# A nanobody against DsrE, mutation by mutation

Our starting design was a nanobody modelled against DsrE, a sulfur reduction protein from Pseudomonadota, with all three CDR loops touching the target.

The target: MILFILNNQPYDGSDKTYNALRLIKNVHQKGEEVNVFLMSDAVDLAREATQKPDFYDYDLVAMLKALYDDGADLKVCGTCMARCGINKNQPYFSDDVKGTMDILGDWTIAATKVVTF

The starting nanobody: QVQLVESGGGLVQAGGSLRLSCAASGRTISDYKVGWFRQAPGKERESVAAINMRSGYTHYADSVKGRFTISRDNSKNTVYLQMNSLKPEDTAVYYCAAGQYTAFEYLPLWQYWGQGTQVTVSS

This is the structural model for those sequences.
Amino acid sequence: MILFILNNQPYDGSDKTYNALRLIKNVHQKGEEVNVFLMSDAVDLAREATQKPDFYDYDLVAMLKALYDDGADLKVCGTCMARCGINKNQPYFSDDVKGTMDILGDWTIAATKVVTF
Amino acid sequence: QVQLVESGGGLVQAGGSLRLSCAASGRTISDYKVGWFRQAPGKERESVAAINMRSGYTHYADSVKGRFTISRDNSKNTVYLQMNSLKPEDTAVYYCAAGQYTAFEYLPLWQYWGQGTQVTVSS
């Protein structure tokens, strides 16, 4: 299993989140088990209210949702859901994505590789 | 609570086939992963195959790729393991397990376990 930990706000003026999602998709399509954990301001990536700004070409929320629907495991830091991101009080696209530090710890121990963005 | 019941084990000659079933009850497992694991006498339990019940995405141990196929029937809340080209080395107790945040090769994350079904492959 490859664990991806995302920390950056989705539309922060960089391509860090876009490149993370491209790598996750590529690795998952190669048949590897992929687990994605969103921390800090990256929690907005799984919020329904997060919208693609006009200056950006890619809908990052839609990209993550497609990976989730395609079988990548996704968890979002529960503490960060209330404290981090711009859209703090908005729903996530699934109730099942709520994650804990115990889940992150277990996934970190179980992973063969850990990649952070 | 999720309860898992395996069936379909038995005695078969090398080169033969068996189909295992894992019936889940107590809760809908549509957001779970379901896996098959096996334990031979005196050996550690190992991962065989898993399926994501949401997407149908599958994983296999290298030792069973091309011979075993995991599948699901959501209408019956059931997962199947089709075992073809069986070898004596496949002899084990086969266990079904389920969990929401699993990792294929990391057994401690699998939350619910069945009682197991014996598979014996004679030479």

Numbering runs sequentially along each chain, without an antibody scheme. In CDR1, Lys33 formed salt bridges with the target's Glu33 and Asp73. CDR2 lay against the target's His28 and the stretch from Tyr68 to Ala72. CDR3 reached the target's helix carrying Ile103, Asp106, Trp107, Ile109 and Ala110.

Every structure and outcome you will meet was predicted, and none was measured. Each mutant of the nanobody was compared with its parent, the best design up to that point.

## p.Phe104Asn and p.Leu109Met

Against the target, the mutant with p.Phe104Asn and p.Leu109Met was predicted to perform far worse than the parent. In the parent's CDR3, Phe104 had hydrogen-bonded through its backbone to the target's Glu33, and Leu109 had rested on the target's Asp106. The mutant had no reliable pose, and either mutation could have been responsible.

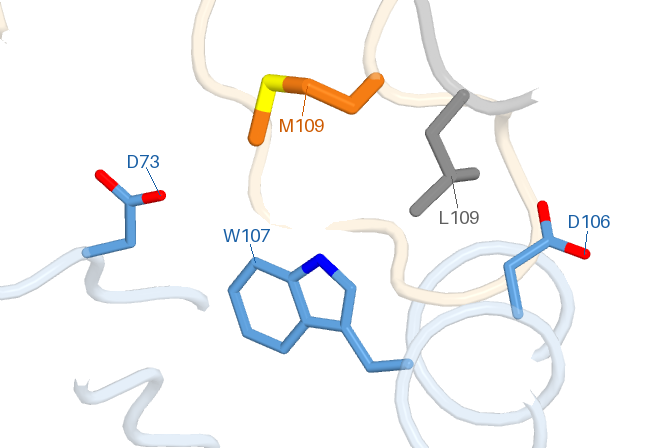
Here p.Leu109Met is overlaid on the parent's pose near target Asp106 and Trp107, with the old side chain gray, the new one orange and target residues blue. Throughout, dashed lines are the polar contacts of just the one model drawn; some don't hold up in repeat predictions, and the text doesn't count them.

## p.His59Lys and p.Leu109Tyr

Predicted binding under p.His59Lys and p.Leu109Tyr was severely impaired. His59, in CDR2, had leaned on the target's Glu33. Lysine might seem a natural partner for that acid, but with a bulky tyrosine also replacing Leu109, no convincing complex emerged.

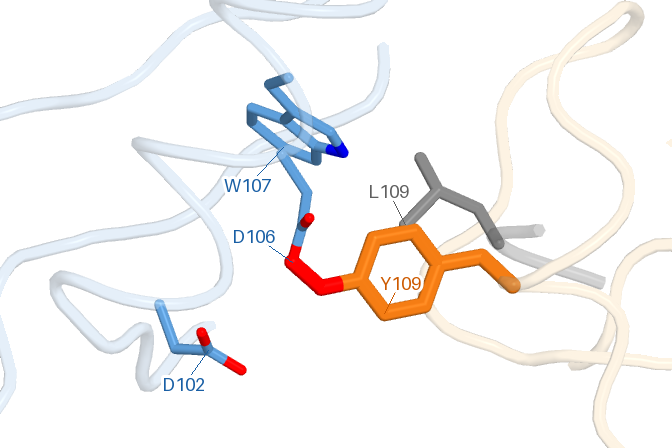
The p.Leu109Tyr site beside target Asp102, Asp106 and Trp107.

## p.Phe104Ala

The p.Phe104Ala mutant was expected to bind far less tightly than the parent, and could not be placed with confidence. Alanine can make the same backbone hydrogen bond to the target's Glu33, so that contact doesn't explain the loss. Perhaps the ring supported the loop's shape.

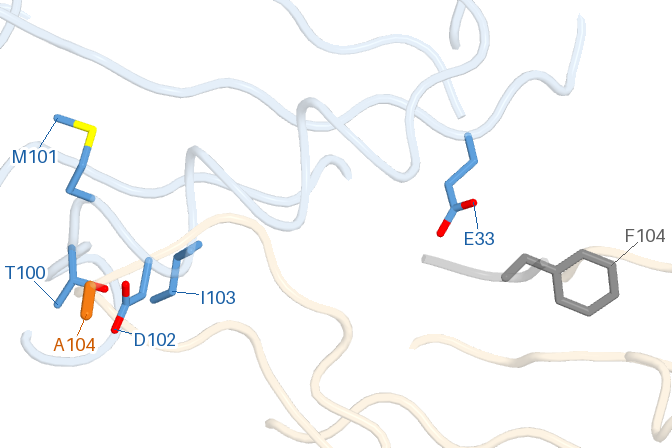
An overlay of p.Phe104Ala on the parent's pose, near target Glu33 and Ile103.

## p.Ser55Ile and p.Tyr101Met

Introducing p.Ser55Ile and p.Tyr101Met sharply decreased predicted affinity. Little Ser55, in CDR2, had touched the target's Asp70, while Tyr101, in CDR3, had covered the target's Ile103 and Trp107. The pose became uncertain, whether from greasy bulk beside an acid, the missing ring, or both.

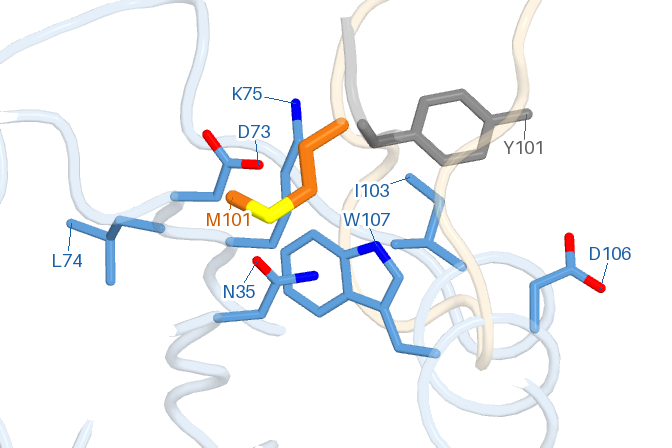
An overlay of p.Tyr101Met on the parent's pose, near target Ile103, Asp106 and Trp107.

## p.Tyr57Trp and p.Leu109His

The mutant with p.Tyr57Trp and p.Leu109His was predicted to perform worse than the parent. Tyr57, in CDR2, had lain against the target's His28 and hydrogen-bonded to its backbone. Tryptophan also bonded to His28 and spread onto the target's Gly31, Glu32 and Glu33. The nanobody's His109 still touched target Asp106, although its His59 left target Glu33. A broader footprint, then, did not guarantee a better design.

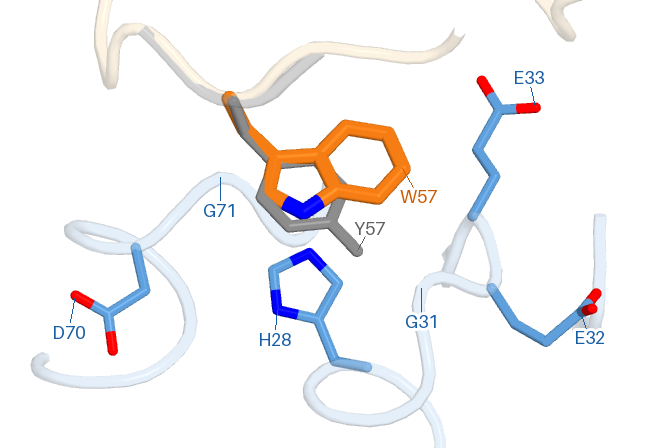
The p.Tyr57Trp site with target His28, Gly31, Glu32 and Glu33.

## p.Ser55Thr and p.Tyr101Leu

Modelled binding under p.Ser55Thr and p.Tyr101Leu was badly impaired, with no dependable pose. Threonine added just a methyl beside the target's Asp70, whereas leucine removed the ring from the target's Ile103 and Trp107. We might suspect the latter, but this pair could not settle it.

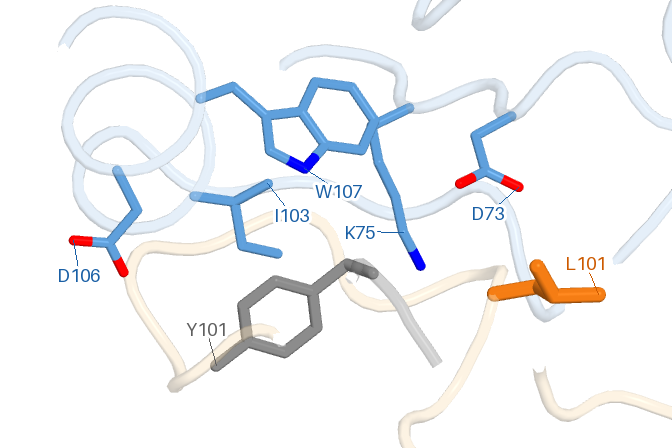
An overlay of p.Tyr101Leu on the parent's pose, near target Ile103 and Trp107.

## p.Tyr57Arg and p.Glu105Gly

The mutant with p.Tyr57Arg and p.Glu105Gly was predicted to bind much less tightly, and its placement was unresolved. Arginine replaced the ring against the target's His28. The nanobody's Glu105 had made no steady target contact, but glycine there could have loosened CDR3.

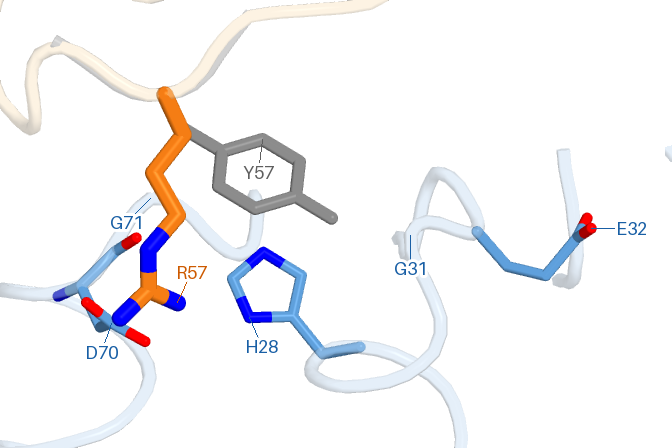
An overlay of p.Tyr57Arg on the parent's pose, near target His28 and Glu32.

## p.Asn52Arg

Introducing p.Asn52Arg left predicted affinity about unchanged. This CDR2 position traded a hydrogen bond to the backbone of the target's Gly71 for a salt bridge with the target's Asp73. The exchange was apparently even, and the parent stayed.

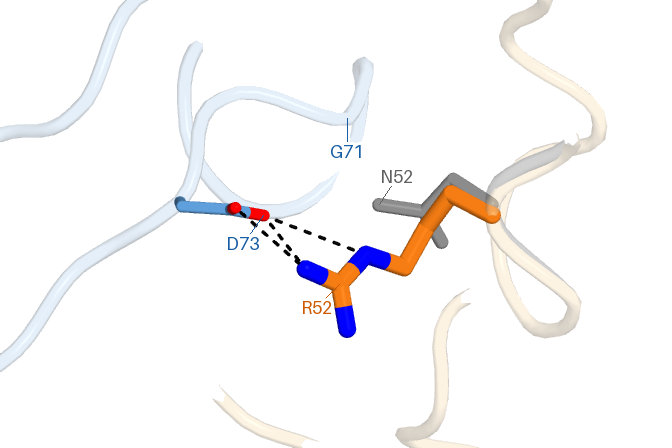
The p.Asn52Arg site with target Gly71 and Asp73.

## p.Leu109Val

The p.Leu109Val mutant was predicted to perform far worse than the parent, and found no trustworthy pose. Valine is hydrophobic too, but shorter and branched nearer the backbone. Leucine's particular shape seemed to matter, against the target's Asp106 or within its own loop.

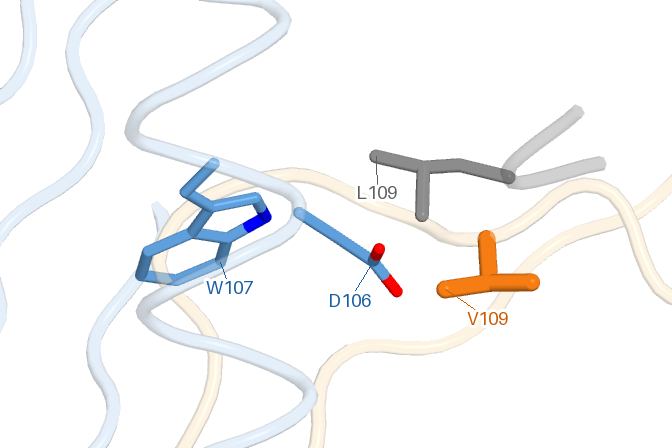
An overlay of p.Leu109Val on the parent's pose, near target Asp106 and Trp107.

## p.Phe104Tyr

Computed binding under p.Phe104Tyr was greatly impaired. One added hydroxyl left the pose in doubt, which the parent's backbone bond to target Glu33 cannot explain. Taken with alanine, this suggested a snug, nonpolar setting for phenylalanine.

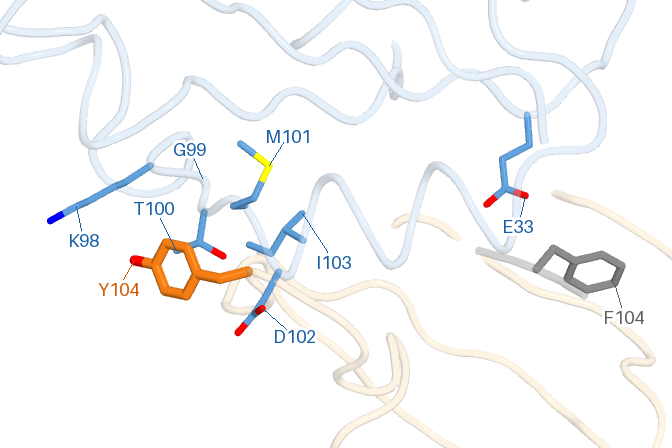
An overlay of p.Phe104Tyr on the parent's pose, near target Glu33, Thr100 and Met101.

## p.Tyr57Trp

With p.Tyr57Trp alone, the complex was predicted to bind more tightly than the parent's. The larger ring again hydrogen-bonded to the target's His28 and covered Gly31 through Glu33, plausibly burying more surface. The nanobody's His59 shifted from target Glu33 to a hydrogen bond with the backbone of target Gly31. This became the parent, and it pointed to His109 as the earlier pair's liability.

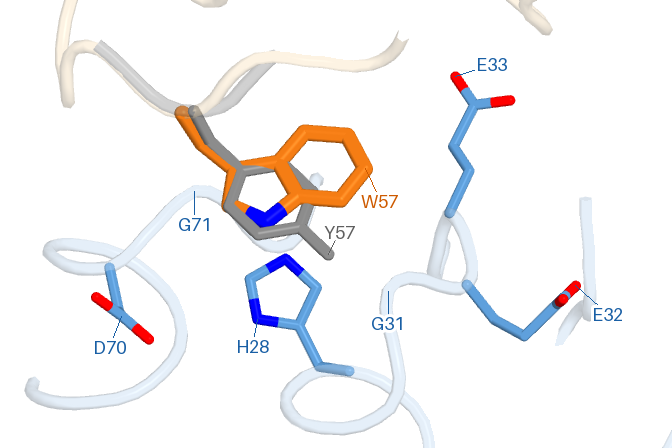
The lone p.Tyr57Trp mutation with target His28, Gly31, Glu32 and Glu33.

## p.Lys33His

Introducing p.Lys33His increased predicted affinity. Notice that both of lysine's salt bridges disappeared, while histidine hydrogen-bonded to the target's Asp73 and nestled against it. The nanobody's Tyr101 swapped its backbone bond to target Trp107 for a hydrogen bond to target Asp106, and His59 lost its new bond. A compact ring may have fitted better than a flexible charge. We carried His33 forward alongside Trp57.

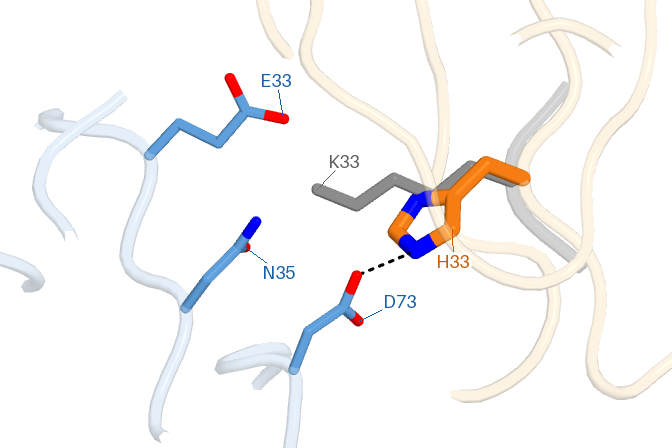
The p.Lys33His site with target Glu33, Asn35 and Asp73.

## p.Tyr101Leu

The p.Tyr101Leu mutant was predicted to perform far worse than this new parent. Leucine still touched the target's Ile103 and Trp107, and added Lys75, but lost both packing and hydrogen bonding with Asp106. The nanobody's neighbouring Thr102 also lost its backbone bond to target Asn35. Hydrophobic contact alone appeared insufficient.

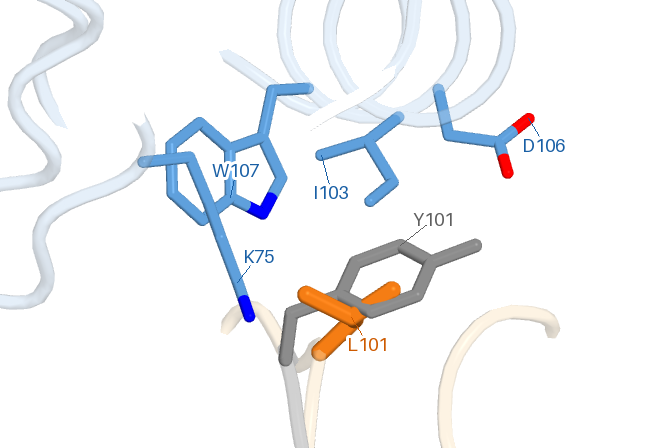
The p.Tyr101Leu site with target Lys75, Ile103, Asp106 and Trp107.

## p.Ser55Arg and p.Leu109Phe

Predicted binding under p.Ser55Arg and p.Leu109Phe was heavily impaired, leaving no credible pose. Both mutations added bulk, beside the target's Asp70 and Asp106 respectively. Crowding was possible at either site, despite arginine's complementary charge.

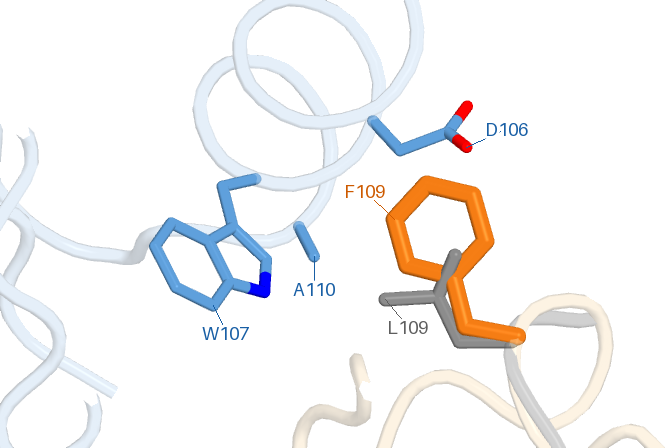
An overlay of p.Leu109Phe on the parent's pose, near target Asp106, Trp107 and Ala110.

## p.Tyr106Val

The p.Tyr106Val mutant was expected to bind far less tightly than the parent. In CDR3, tyrosine had spanned the target's Ile109 and Ala110. Valine reached only Ala110, presumably too short to cover this hydrophobic patch.

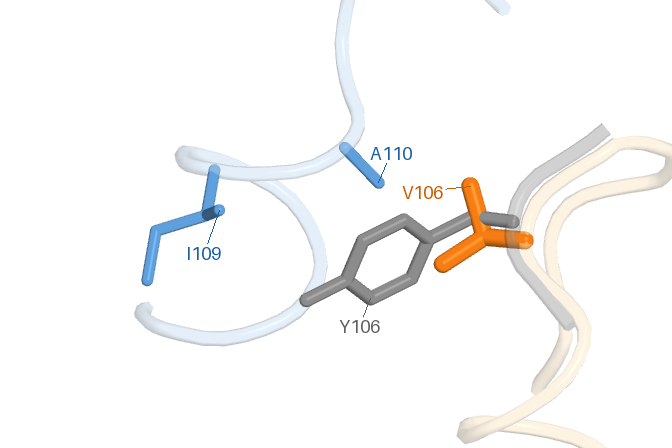
The p.Tyr106Val site with target Ile109 and Ala110.

## p.Asn52Leu

Introducing p.Asn52Leu decreased predicted affinity. Asparagine by now only grazed the target's Gly71. Leucine sat against it, but the nanobody's Trp57 lost contact with target Glu32. A nonpolar group was probably ill suited to these polar, acidic surroundings.

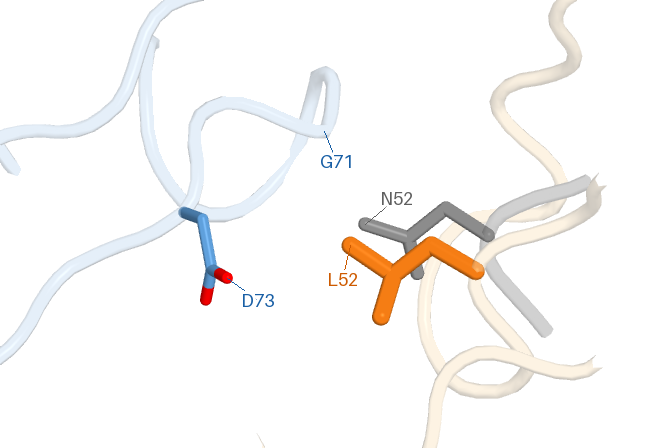
The p.Asn52Leu site with target Gly71 and Asp73.

## p.His33Asn

The p.His33Asn mutant was predicted to perform far worse than the parent. Asparagine kept the hydrogen bond to the target's Asp73 but not the packing. The nanobody's Tyr101 also let go of target Asp106, and its Ala103 of target Met1. Histidine's ring may therefore have helped seat CDR3.

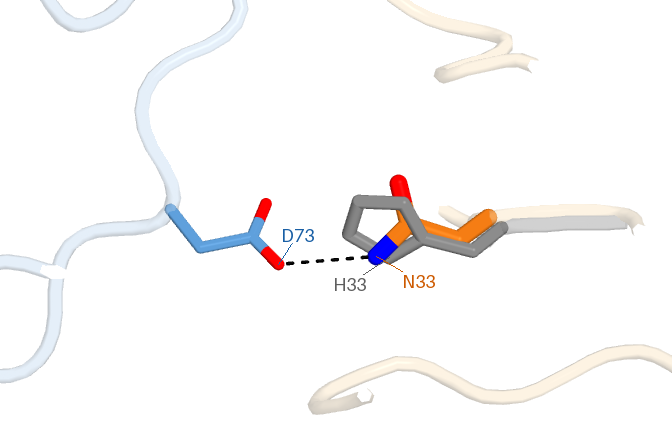
The p.His33Asn site with target Asp73.

## p.Asp31Tyr and p.Asn52Arg

Predicted binding under p.Asp31Tyr and p.Asn52Arg was improved, and both were kept. In CDR1, Tyr31 lay against the target's Asp96, removing a close approach of like charges. Where asparagine had hardly engaged, Arg52 formed a salt bridge with target Glu33, hydrogen-bonded to Asn35 and the backbones of Val34 and Gly71, and rested on Asp73. The nanobody's Arg54 gained a salt bridge with target Asp69, and its Trp57 reached target Gly71.

Why had arginine been neutral before? Perhaps replacing Lys33 freed the target's Glu33 for it, or perhaps Tyr31 supplied the gain. The pair left that open.

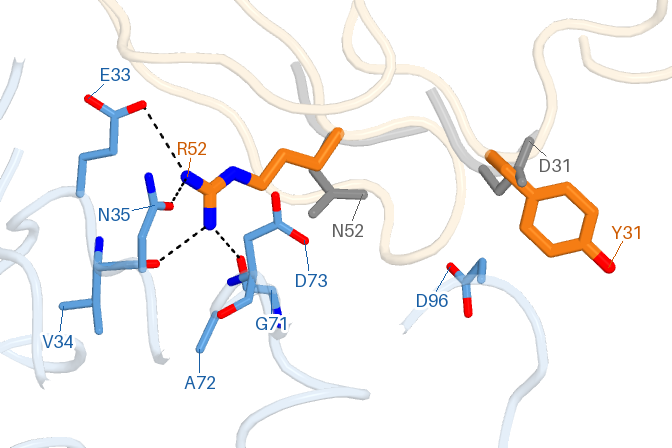
The p.Asp31Tyr and p.Asn52Arg sites with target Glu33, Val34, Asn35, Gly71, Asp73 and Asp96.

## What this target wants

The best design carried p.Asp31Tyr, p.Lys33His, p.Asn52Arg and p.Tyr57Trp. It was predicted to bind far better than the start, with a confidently modelled interface.

Its sequence: QVQLVESGGGLVQAGGSLRLSCAASGRTISYYHVGWFRQAPGKERESVAAIRMRSGWTHYADSVKGRFTISRDNSKNTVYLQMNSLKPEDTAVYYCAAGQYTAFEYLPLWQYWGQGTQVTVSS

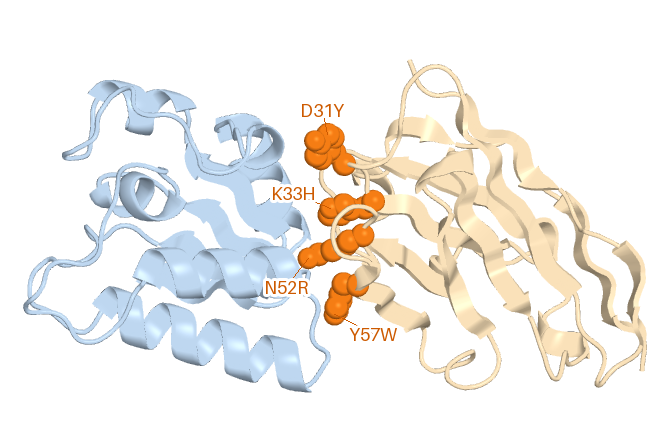
The final complex, with the target pale blue, the nanobody pale orange and side chains differing from the start as orange spheres.

In CDR1 and CDR2, the predictions favored histidine at 33 against the target's Asp73, and a broad tryptophan at 57 over the target's His28. They favored tyrosine at 31 together with arginine at 52, relieving repulsion and engaging the target's acidic strands. Arg54, never varied, held the target's Tyr68 and Asp69.

In CDR3, they favored the original residues: Tyr101 for both packing and hydrogen bonding, Tyr106 across the target's hydrophobic patch, Phe104 and Leu109. They argued against shrinking those rings, making even conservative swaps at 104 or 109, or putting leucine at 52. Larger residues at 55 fared poorly too, though only ever in pairs. Above all, this acidic surface seemed to reward side chains that fitted closely, since opposite charge alone brought no dependable predicted gain.